# Mutations of a helical minibinder against Campylobacter single-stranded DNA-binding protein

## The starting design

The starting design was a 74-residue minibinder that laid two helices against the β-strands of its target, the single-stranded DNA-binding protein of Campylobacter. Every structure and effect reported here was computed, not measured.

Target sequence: MFNKVILVGNLTRDIELRSAGGFMIGSTGIAVTRKYKNGNGENVEDTLFIDITFFGKLSEVANQYLKKGSKLLIEGRLKLDTWQDQQGNTRSKHSVIVENMEMLDNKNTIINNSGNIASGNQVINTKPNYNQTQNNEKYEYVNNDTIPF

Starting binder sequence: SALTRELLENYEEALRVLTTFAREYEEYRRNGDPDGAREVWRWFILMRDYADYVLDELEEAVREEEARRRRRRQ

Predicted complex (target, then binder):
């Protein structure tokens, strides 16, 4: 029996944190984009979106260093949740339980919120020194500064 | 083993967190706050997924220990 998912992509939103008794849970999503040429030579872009969840210390580290648009590699387990809605309809959703991650953003990125980027992707107006990037970056790696678990 | 003990402790912690969320869910329902109840239930489901994950890891660890014991007895 084997269940493993490996994804490289960008966070779709800032991590939503919840704490209970000192235990941290972090909920977000990842966008994984594939670019290729089809049989006609046309550029095609296909994007996978899936929710991912961090638990425990991994949540704390992820929240400290990652934000919407951050690039990362995750390893985890695919999970299907099934439930009945108020109308009795069966609903389901796949997500990934994150076991490990590697941050692929440039650690040296400095917050430079000049205000001239009002029409572009705004980097968060807080001033962390880590893993803050302009989004829309292809996942060209920043491999030497990734903080592993 | 040390791994089995660590996994058991993680599972016990996950169950405590699940209990906390379940109590919050029931409180929101008693107070007539269905939006709060649905939000807490979302976190409960995520934590249940983690508890299941830890339990699977624990069962695998026990199974591997039993296989190792059988090999040594032969």
């Amino acid at each position: 029996m084997f269940n493993k998912v490996i994804l490289v992509g960008n966070l779709t939103r800032d991590i939503e944190l919840r704490s209970a008794g000192g235990f941290m849970i972090g909920s977000t999503g990842i966008a994984v984009t594939r670019k290729y040429k089809n049989g006609n030579g046309e550029n095609v872009e296909d994007t996978l979106f899936i929710d991912i969840t961090f638990f425990g210390k991994l949540s704390e580290v992820a929240n400290q260093y990652l934000k919407k648009g951050s690039k990362l590699l995750i390893e985890g387990r695919l999970k299907l949740d099934t439930w009945q809605d108020q109308q009795g309809n069966t609903r389901s959703k796949h997500s990934v339980i994150v076991e490990n991650m590697e941050m692929l953003d440039n650690k040296n990125t400095i917050i430079n919120n000049s205000g001239n980027i009002a029409s572009g992707n705004q980097v968060i107006n807080t001033k962390p020194n880590y893993n803050q990037t302009q989004n829309n970056e292809k996942y060209e790696y920043v491999n030497n500064d990734t903080i592993p678990f | 083993s040390a791994l089995t003990r660590e996994l058991l402790e993680n599972y016990e912690e996950a169950l405590r967190v699940l209990t906390t969320f379940a109590r919050e869910y029931e409180e929101y329902r008693r107070n007539g706050d269905p939006d709060g109840a649905r939000e807490v239930w979302r976190w409960f489901i995520l934590m249940r997924d983690y508890a299941d994950y830890v339990l699977d890891e624990l069962e695998e660890a026990v199974r591997e220990e039993e296989a190792r014991r059988r090999r040594r007895r032969q």

Helix 1 lay along the target's Arg18, Ala20 and Phe23, while helix 2 ran from target Glu16 past Phe55 to Arg77, Lys79 and Asp81. Each candidate carried one binder mutation and was compared with the baseline, the best design up to that point. Only an improvement replaced the baseline.

## Leu46→Ala

Leu46, in helix 2, grazed the target's Ser27, Thr53 and Phe55. For the alanine variant, predicted affinity fell sharply. Ala46 packed against Phe55, but the binder shifted and lost its salt bridges from Arg48 and Asp52, although Asp49 gained one. The leucine may have been a spacer that set the helix's position.

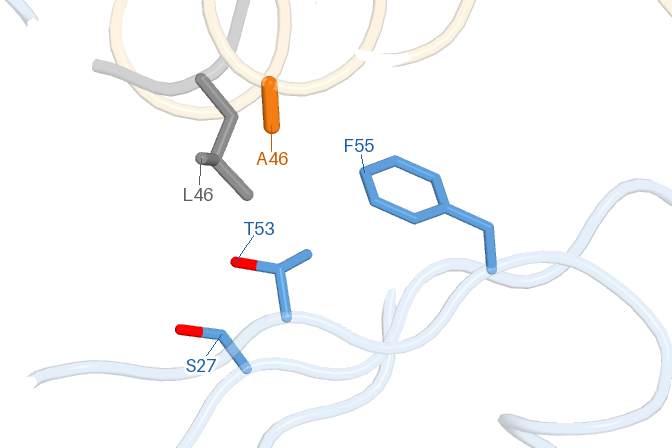
Leu46→Ala beside target Ser27, Thr53 and Phe55, with the old side chain gray, the new one orange and target residues blue. Throughout, dashed lines are the polar contacts of just the one model drawn; some don't hold up in repeat predictions, and the text doesn't count them.

## Arg38→Glu

Arg38, in helix 2, had no stable contact with the target. The consequence of reversing its charge was weaker predicted binding. The pose moved, but glutamate found no steady partner either, so the contacts left the loss unexplained.

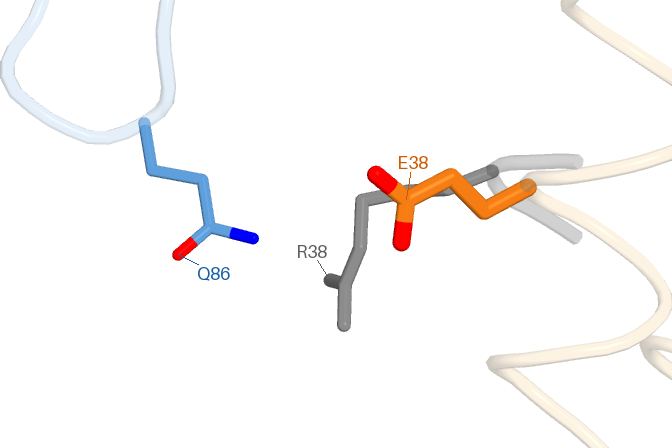
Arg38→Glu, shown with target Gln86.

## Phe21→Leu

Phe21, in helix 1, rested on the target's Arg18, Ala20 and Ile25. Next to the baseline, the leucine variant was predicted to bind far worse. In the altered pose, Leu21 only brushed Arg18, suggesting that this patch needed a broad nonpolar ring to cover it.

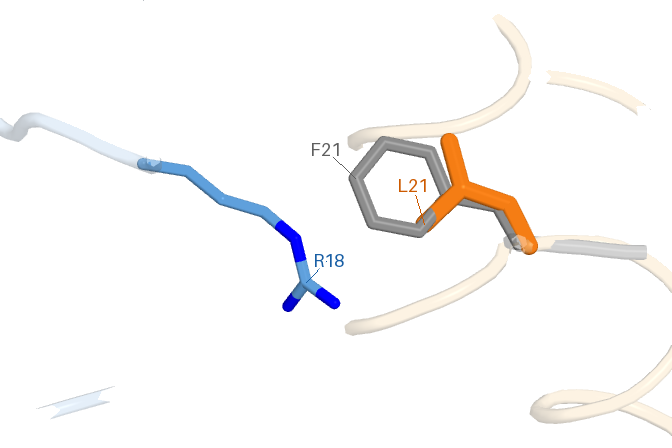
Phe21→Leu near target Arg18, with the old binder superimposed on the new pose.

## Glu24→Lys

Glu24, in helix 1, formed a salt bridge with target Arg18. With lysine there, computed affinity dropped steeply. The complex could not be modelled reliably, but a likely cause was that attraction to the arginine had become repulsion.

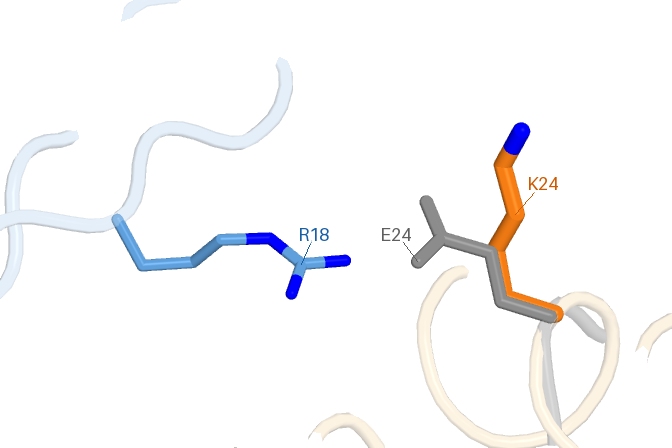
Glu24→Lys near target Arg18, with the variant superimposed on the earlier pose.

## Glu57→Lys

Glu57, in helix 2, paired with target Arg77 while lying near the like-charged Glu99. The change to lysine weakened predicted binding. The binder moved and Lys57 held no steady contact, although this candidate alone could not show whether the missing salt bridge was responsible.

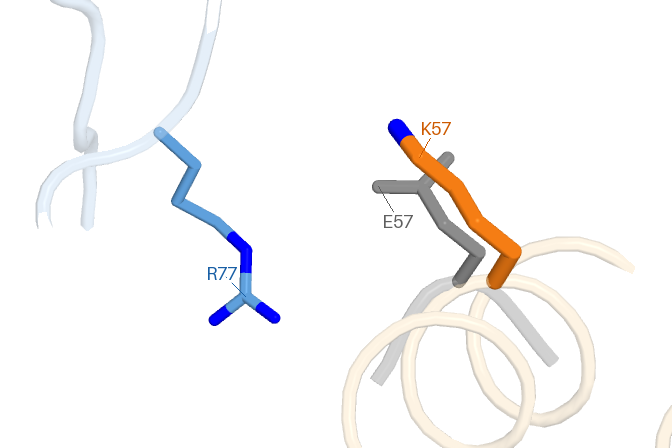
Glu57→Lys beside target Arg77.

## Trp43→Phe

Trp43, in helix 2, spread across the target's Glu16, Leu17, Arg18, Ile25 and Ser27. The phenylalanine variant was expected to bind much worse than the baseline. The smaller ring kept these partners except Leu17, and the binder shifted, separating its Val17 from target Ala20. New contacts from binder Thr20 and Arg42 apparently could not replace the full indole surface.

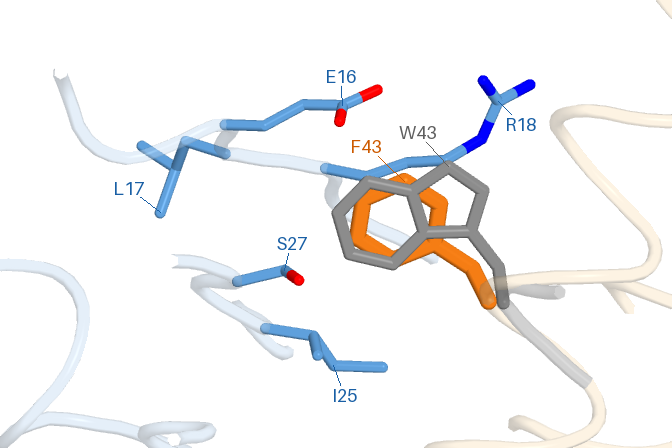
Trp43→Phe among target Glu16, Leu17, Arg18, Ile25 and Ser27.

## Asp49→Trp

Asp49, in helix 2, lay against target Lys79, close to the negative charge of Asp81. For the tryptophan variant, predicted affinity stayed about level, and the baseline was retained. Trp49 packed on Lys79, Asp81 and Ser95, while binder Val17 lost target Ala20. Gains and losses may have cancelled.

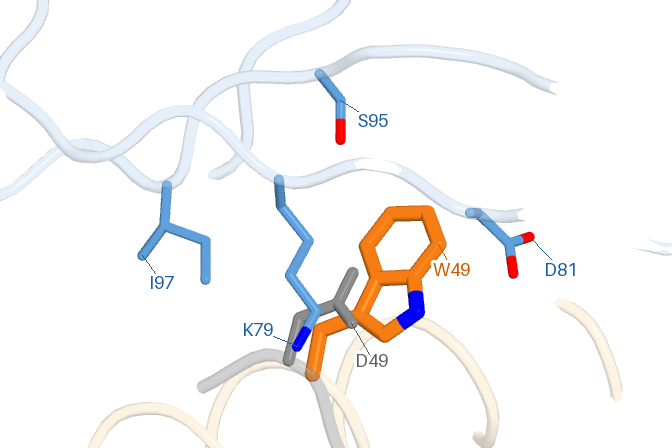
Asp49→Trp with target Lys79, Asp81, Ser95 and Ile97.

## Tyr53→Pro

Tyr53, in helix 2, packed against the target's Arg77 and Glu99 and hydrogen-bonded to the latter. Proline greatly weakened modelled binding. Pro53 touched only Arg77, and the displaced binder lost the salt bridges from Asp52 and Asp56. Because proline also disrupts helices, backbone distortion may have mattered as much as the missing ring and hydroxyl.

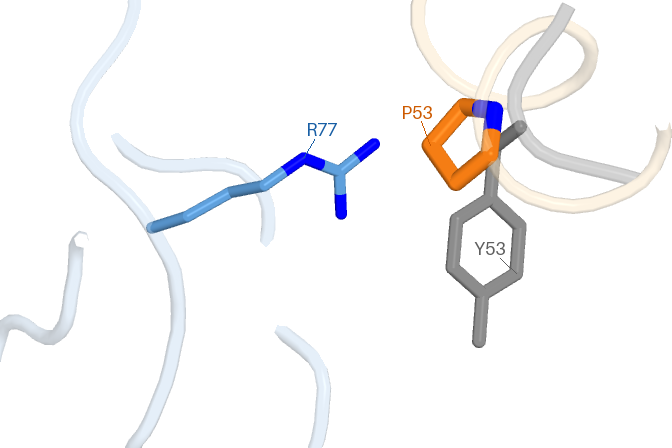
Tyr53→Pro near target Arg77, with the old binder superimposed on the new pose.

## Val17→Ala

Binder Val17, in helix 1, touched the target's Ala20 and Phe23. Compared with the baseline, the alanine variant was predicted to bind worse. Ala17 kept Ala20 but lost Phe23 as the pose changed, probably because a single methyl group could not reach both.

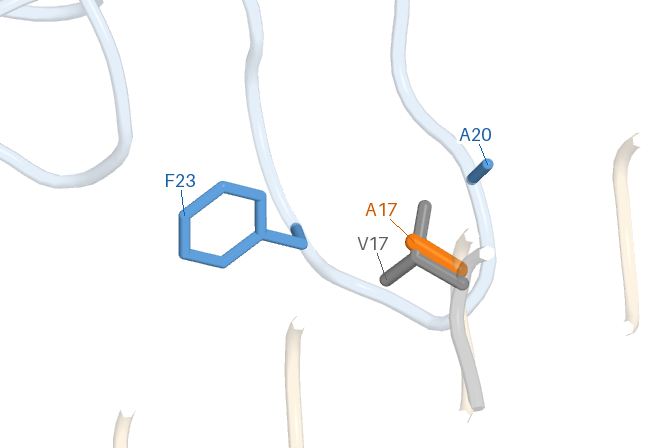
Val17→Ala beside target Ala20 and Phe23.

## Glu13→Tyr

Glu13, in helix 1, leaned on target Phe23. With tyrosine in its place, predicted affinity fell heavily. No dependable binding mode emerged, so crowding of the target's glycine-rich turn by the ring remained a conjecture.

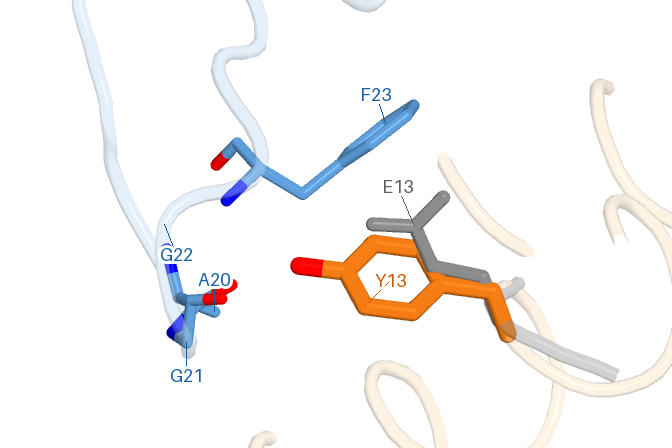
Glu13→Tyr near target Ala20, Gly21, Gly22 and Phe23, with the variant superimposed on the earlier pose.

## Trp43→Asn

This mutation put asparagine in place of the tryptophan covering target Glu16, Leu17, Arg18, Ile25 and Ser27. The result was much weaker predicted binding. The binder's placement became uncertain, which, together with the phenylalanine result, suggested a need for a large aromatic surface.

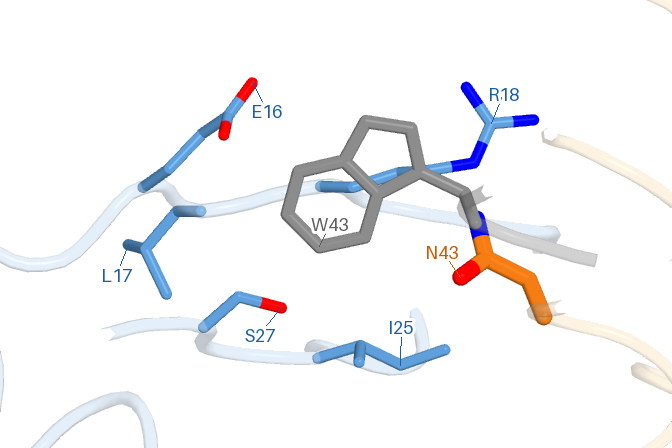
Trp43→Asn among target Glu16, Leu17, Arg18, Ile25 and Ser27.

## Phe21→His

Histidine replaced the binder's ring over target Arg18, Ala20 and Ile25. Relative to the baseline, the variant was expected to bind far worse. It could not be positioned with confidence. Leucine had kept hydrophobicity and histidine aromaticity, but the site seemed to require both.

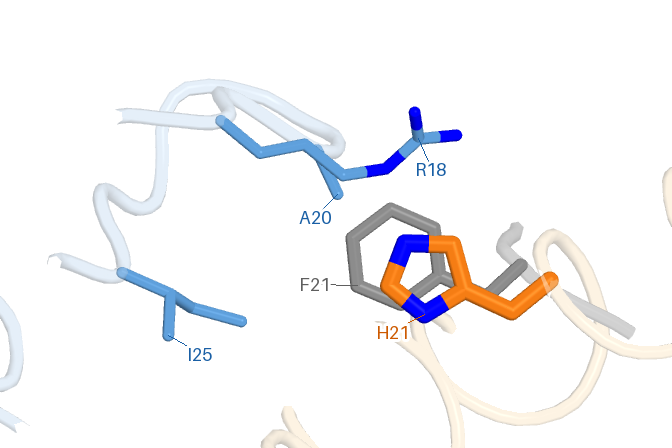
Phe21→His with target Arg18, Ala20 and Ile25.

## Ile45→Tyr

Ile45, in helix 2, contacted target Asp81. Computed affinity was essentially unchanged for the tyrosine variant, which was not carried forward. Tyr45 had no stable partner, and the shifted pose lacked the salt bridge from binder Arg48 to Asp81, implying that these contacts were dispensable.

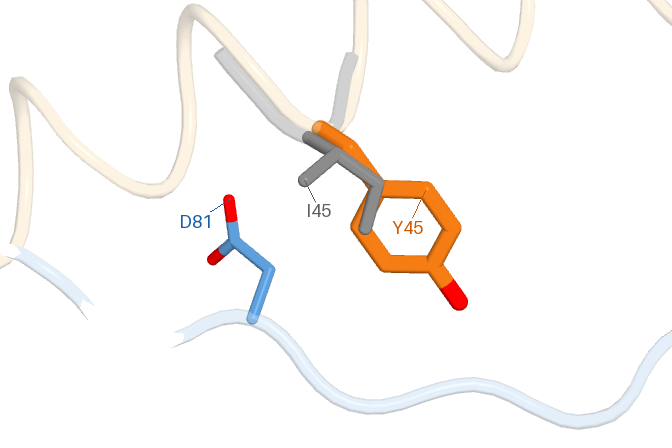
Ile45→Tyr beside target Asp81.

## Glu13→Gln

Glutamine replaced the glutamate lying against target Phe23. The consequence was stronger predicted binding, and this candidate became the baseline. Gln13 still packed on Phe23 in an adjusted pose. A neutral amide may have suited the aromatic face better than a carboxylate, without adding the bulk of tyrosine.

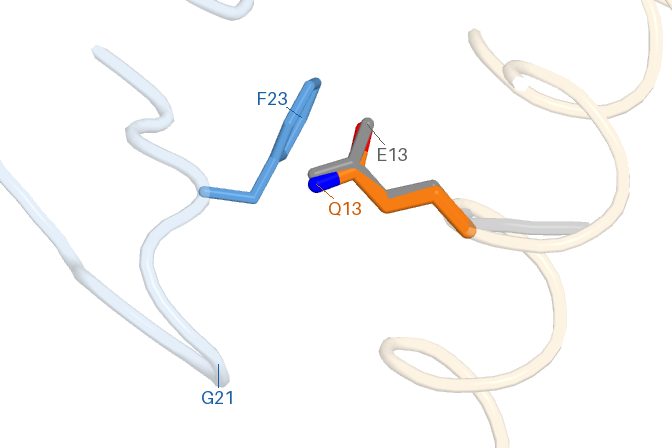
Glu13→Gln beside target Gly21 and Phe23.

## Glu57→Arg

In the new baseline, binder Glu57 still bridged to target Arg77. The arginine variant was predicted to bind about equally well and was not adopted. Arg57 merely skimmed Arg77, so the salt bridge appeared inessential. The contacts did not explain why lysine, tested on the earlier baseline, had fared worse.

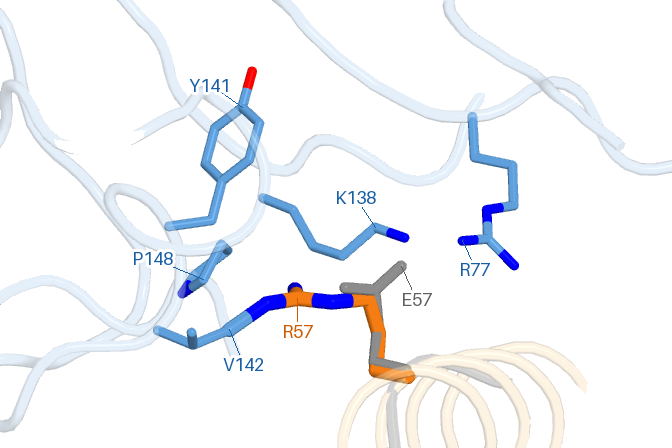
Glu57→Arg with target Arg77, Lys138, Tyr141, Val142 and Pro148, the old binder superimposed on the new pose.

## Trp41→Phe

Trp41, in helix 2, made no persistent contact with the target. For the phenylalanine variant, predicted affinity rose, and it became the baseline. The pose shifted, and Phe41 packed against Ile147 near the target's C-terminus. The smaller ring may have left room for this nonpolar contact.

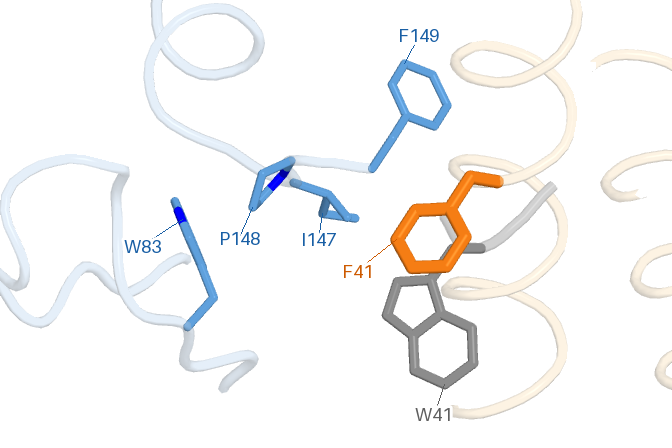
Trp41→Phe with target Trp83, Ile147, Pro148 and Phe149.

## Tyr50→Gly

Tyr50, in helix 2, packed on the target's Phe23 and Phe55. Glycine severely weakened predicted binding, leaving the baseline in place. Gly50 scarcely reached these rings or Ile25, and as the binder moved, its Gln13 and Val17 also lost Phe23. Removing the side chain probably broke up an aromatic cluster and loosened the helix.

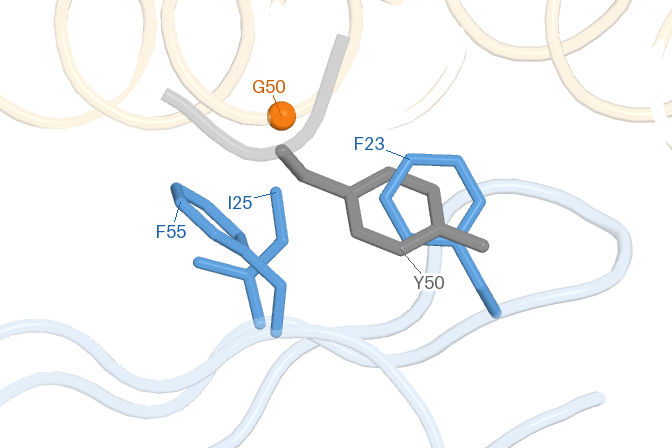
Tyr50→Gly near target Phe23, Ile25 and Phe55, with the old binder superimposed on the new pose.

## The resulting design

The best design carried Glu13→Gln + Trp41→Phe. It was predicted to bind better than the starting design, with a confidently modelled interface.

Final binder sequence: SALTRELLENYEQALRVLTTFAREYEEYRRNGDPDGAREVFRWFILMRDYADYVLDELEEAVREEEARRRRRRQ

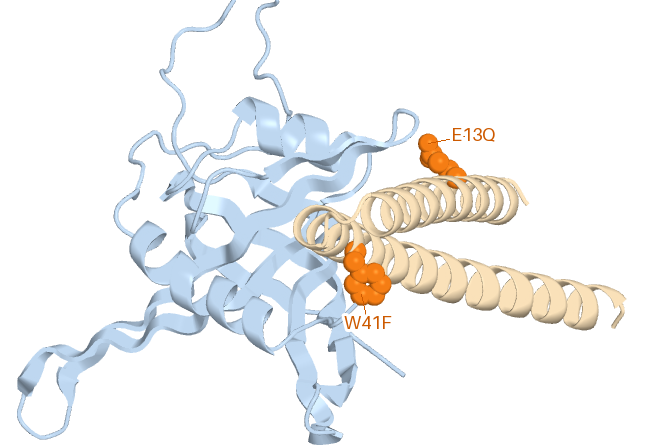
The final complex, with the target pale blue, the binder pale orange and the side chains changed by Glu13→Gln + Trp41→Phe as orange spheres.

## What the target favored

The predictions favored a binder that covered the target's strands with large aromatic side chains: Trp43 over Glu16 to Arg18, Ile25 and Ser27; Phe21 over Arg18, Ala20 and Ile25; and Tyr50 against Phe23 and Phe55. Binder Val17 and Leu46 appeared to supply nonpolar bulk that alanine could not, and Tyr53 reached target Arg77 and Glu99, although only proline was tested there.

Among the binder's polar positions, the predictions favored acidic Glu24 opposite target Arg18, neutral Gln13 against target Phe23, and arginine over glutamate at 38. Phenylalanine was preferred to tryptophan at 41, while positions 45 and 49 tolerated aromatic residues and 57 tolerated arginine. The changes to avoid were shrinking the central aromatic or aliphatic residues, placing lysine at 24 or 57 or tyrosine at 13, and putting proline or glycine at the contact positions of helix 2.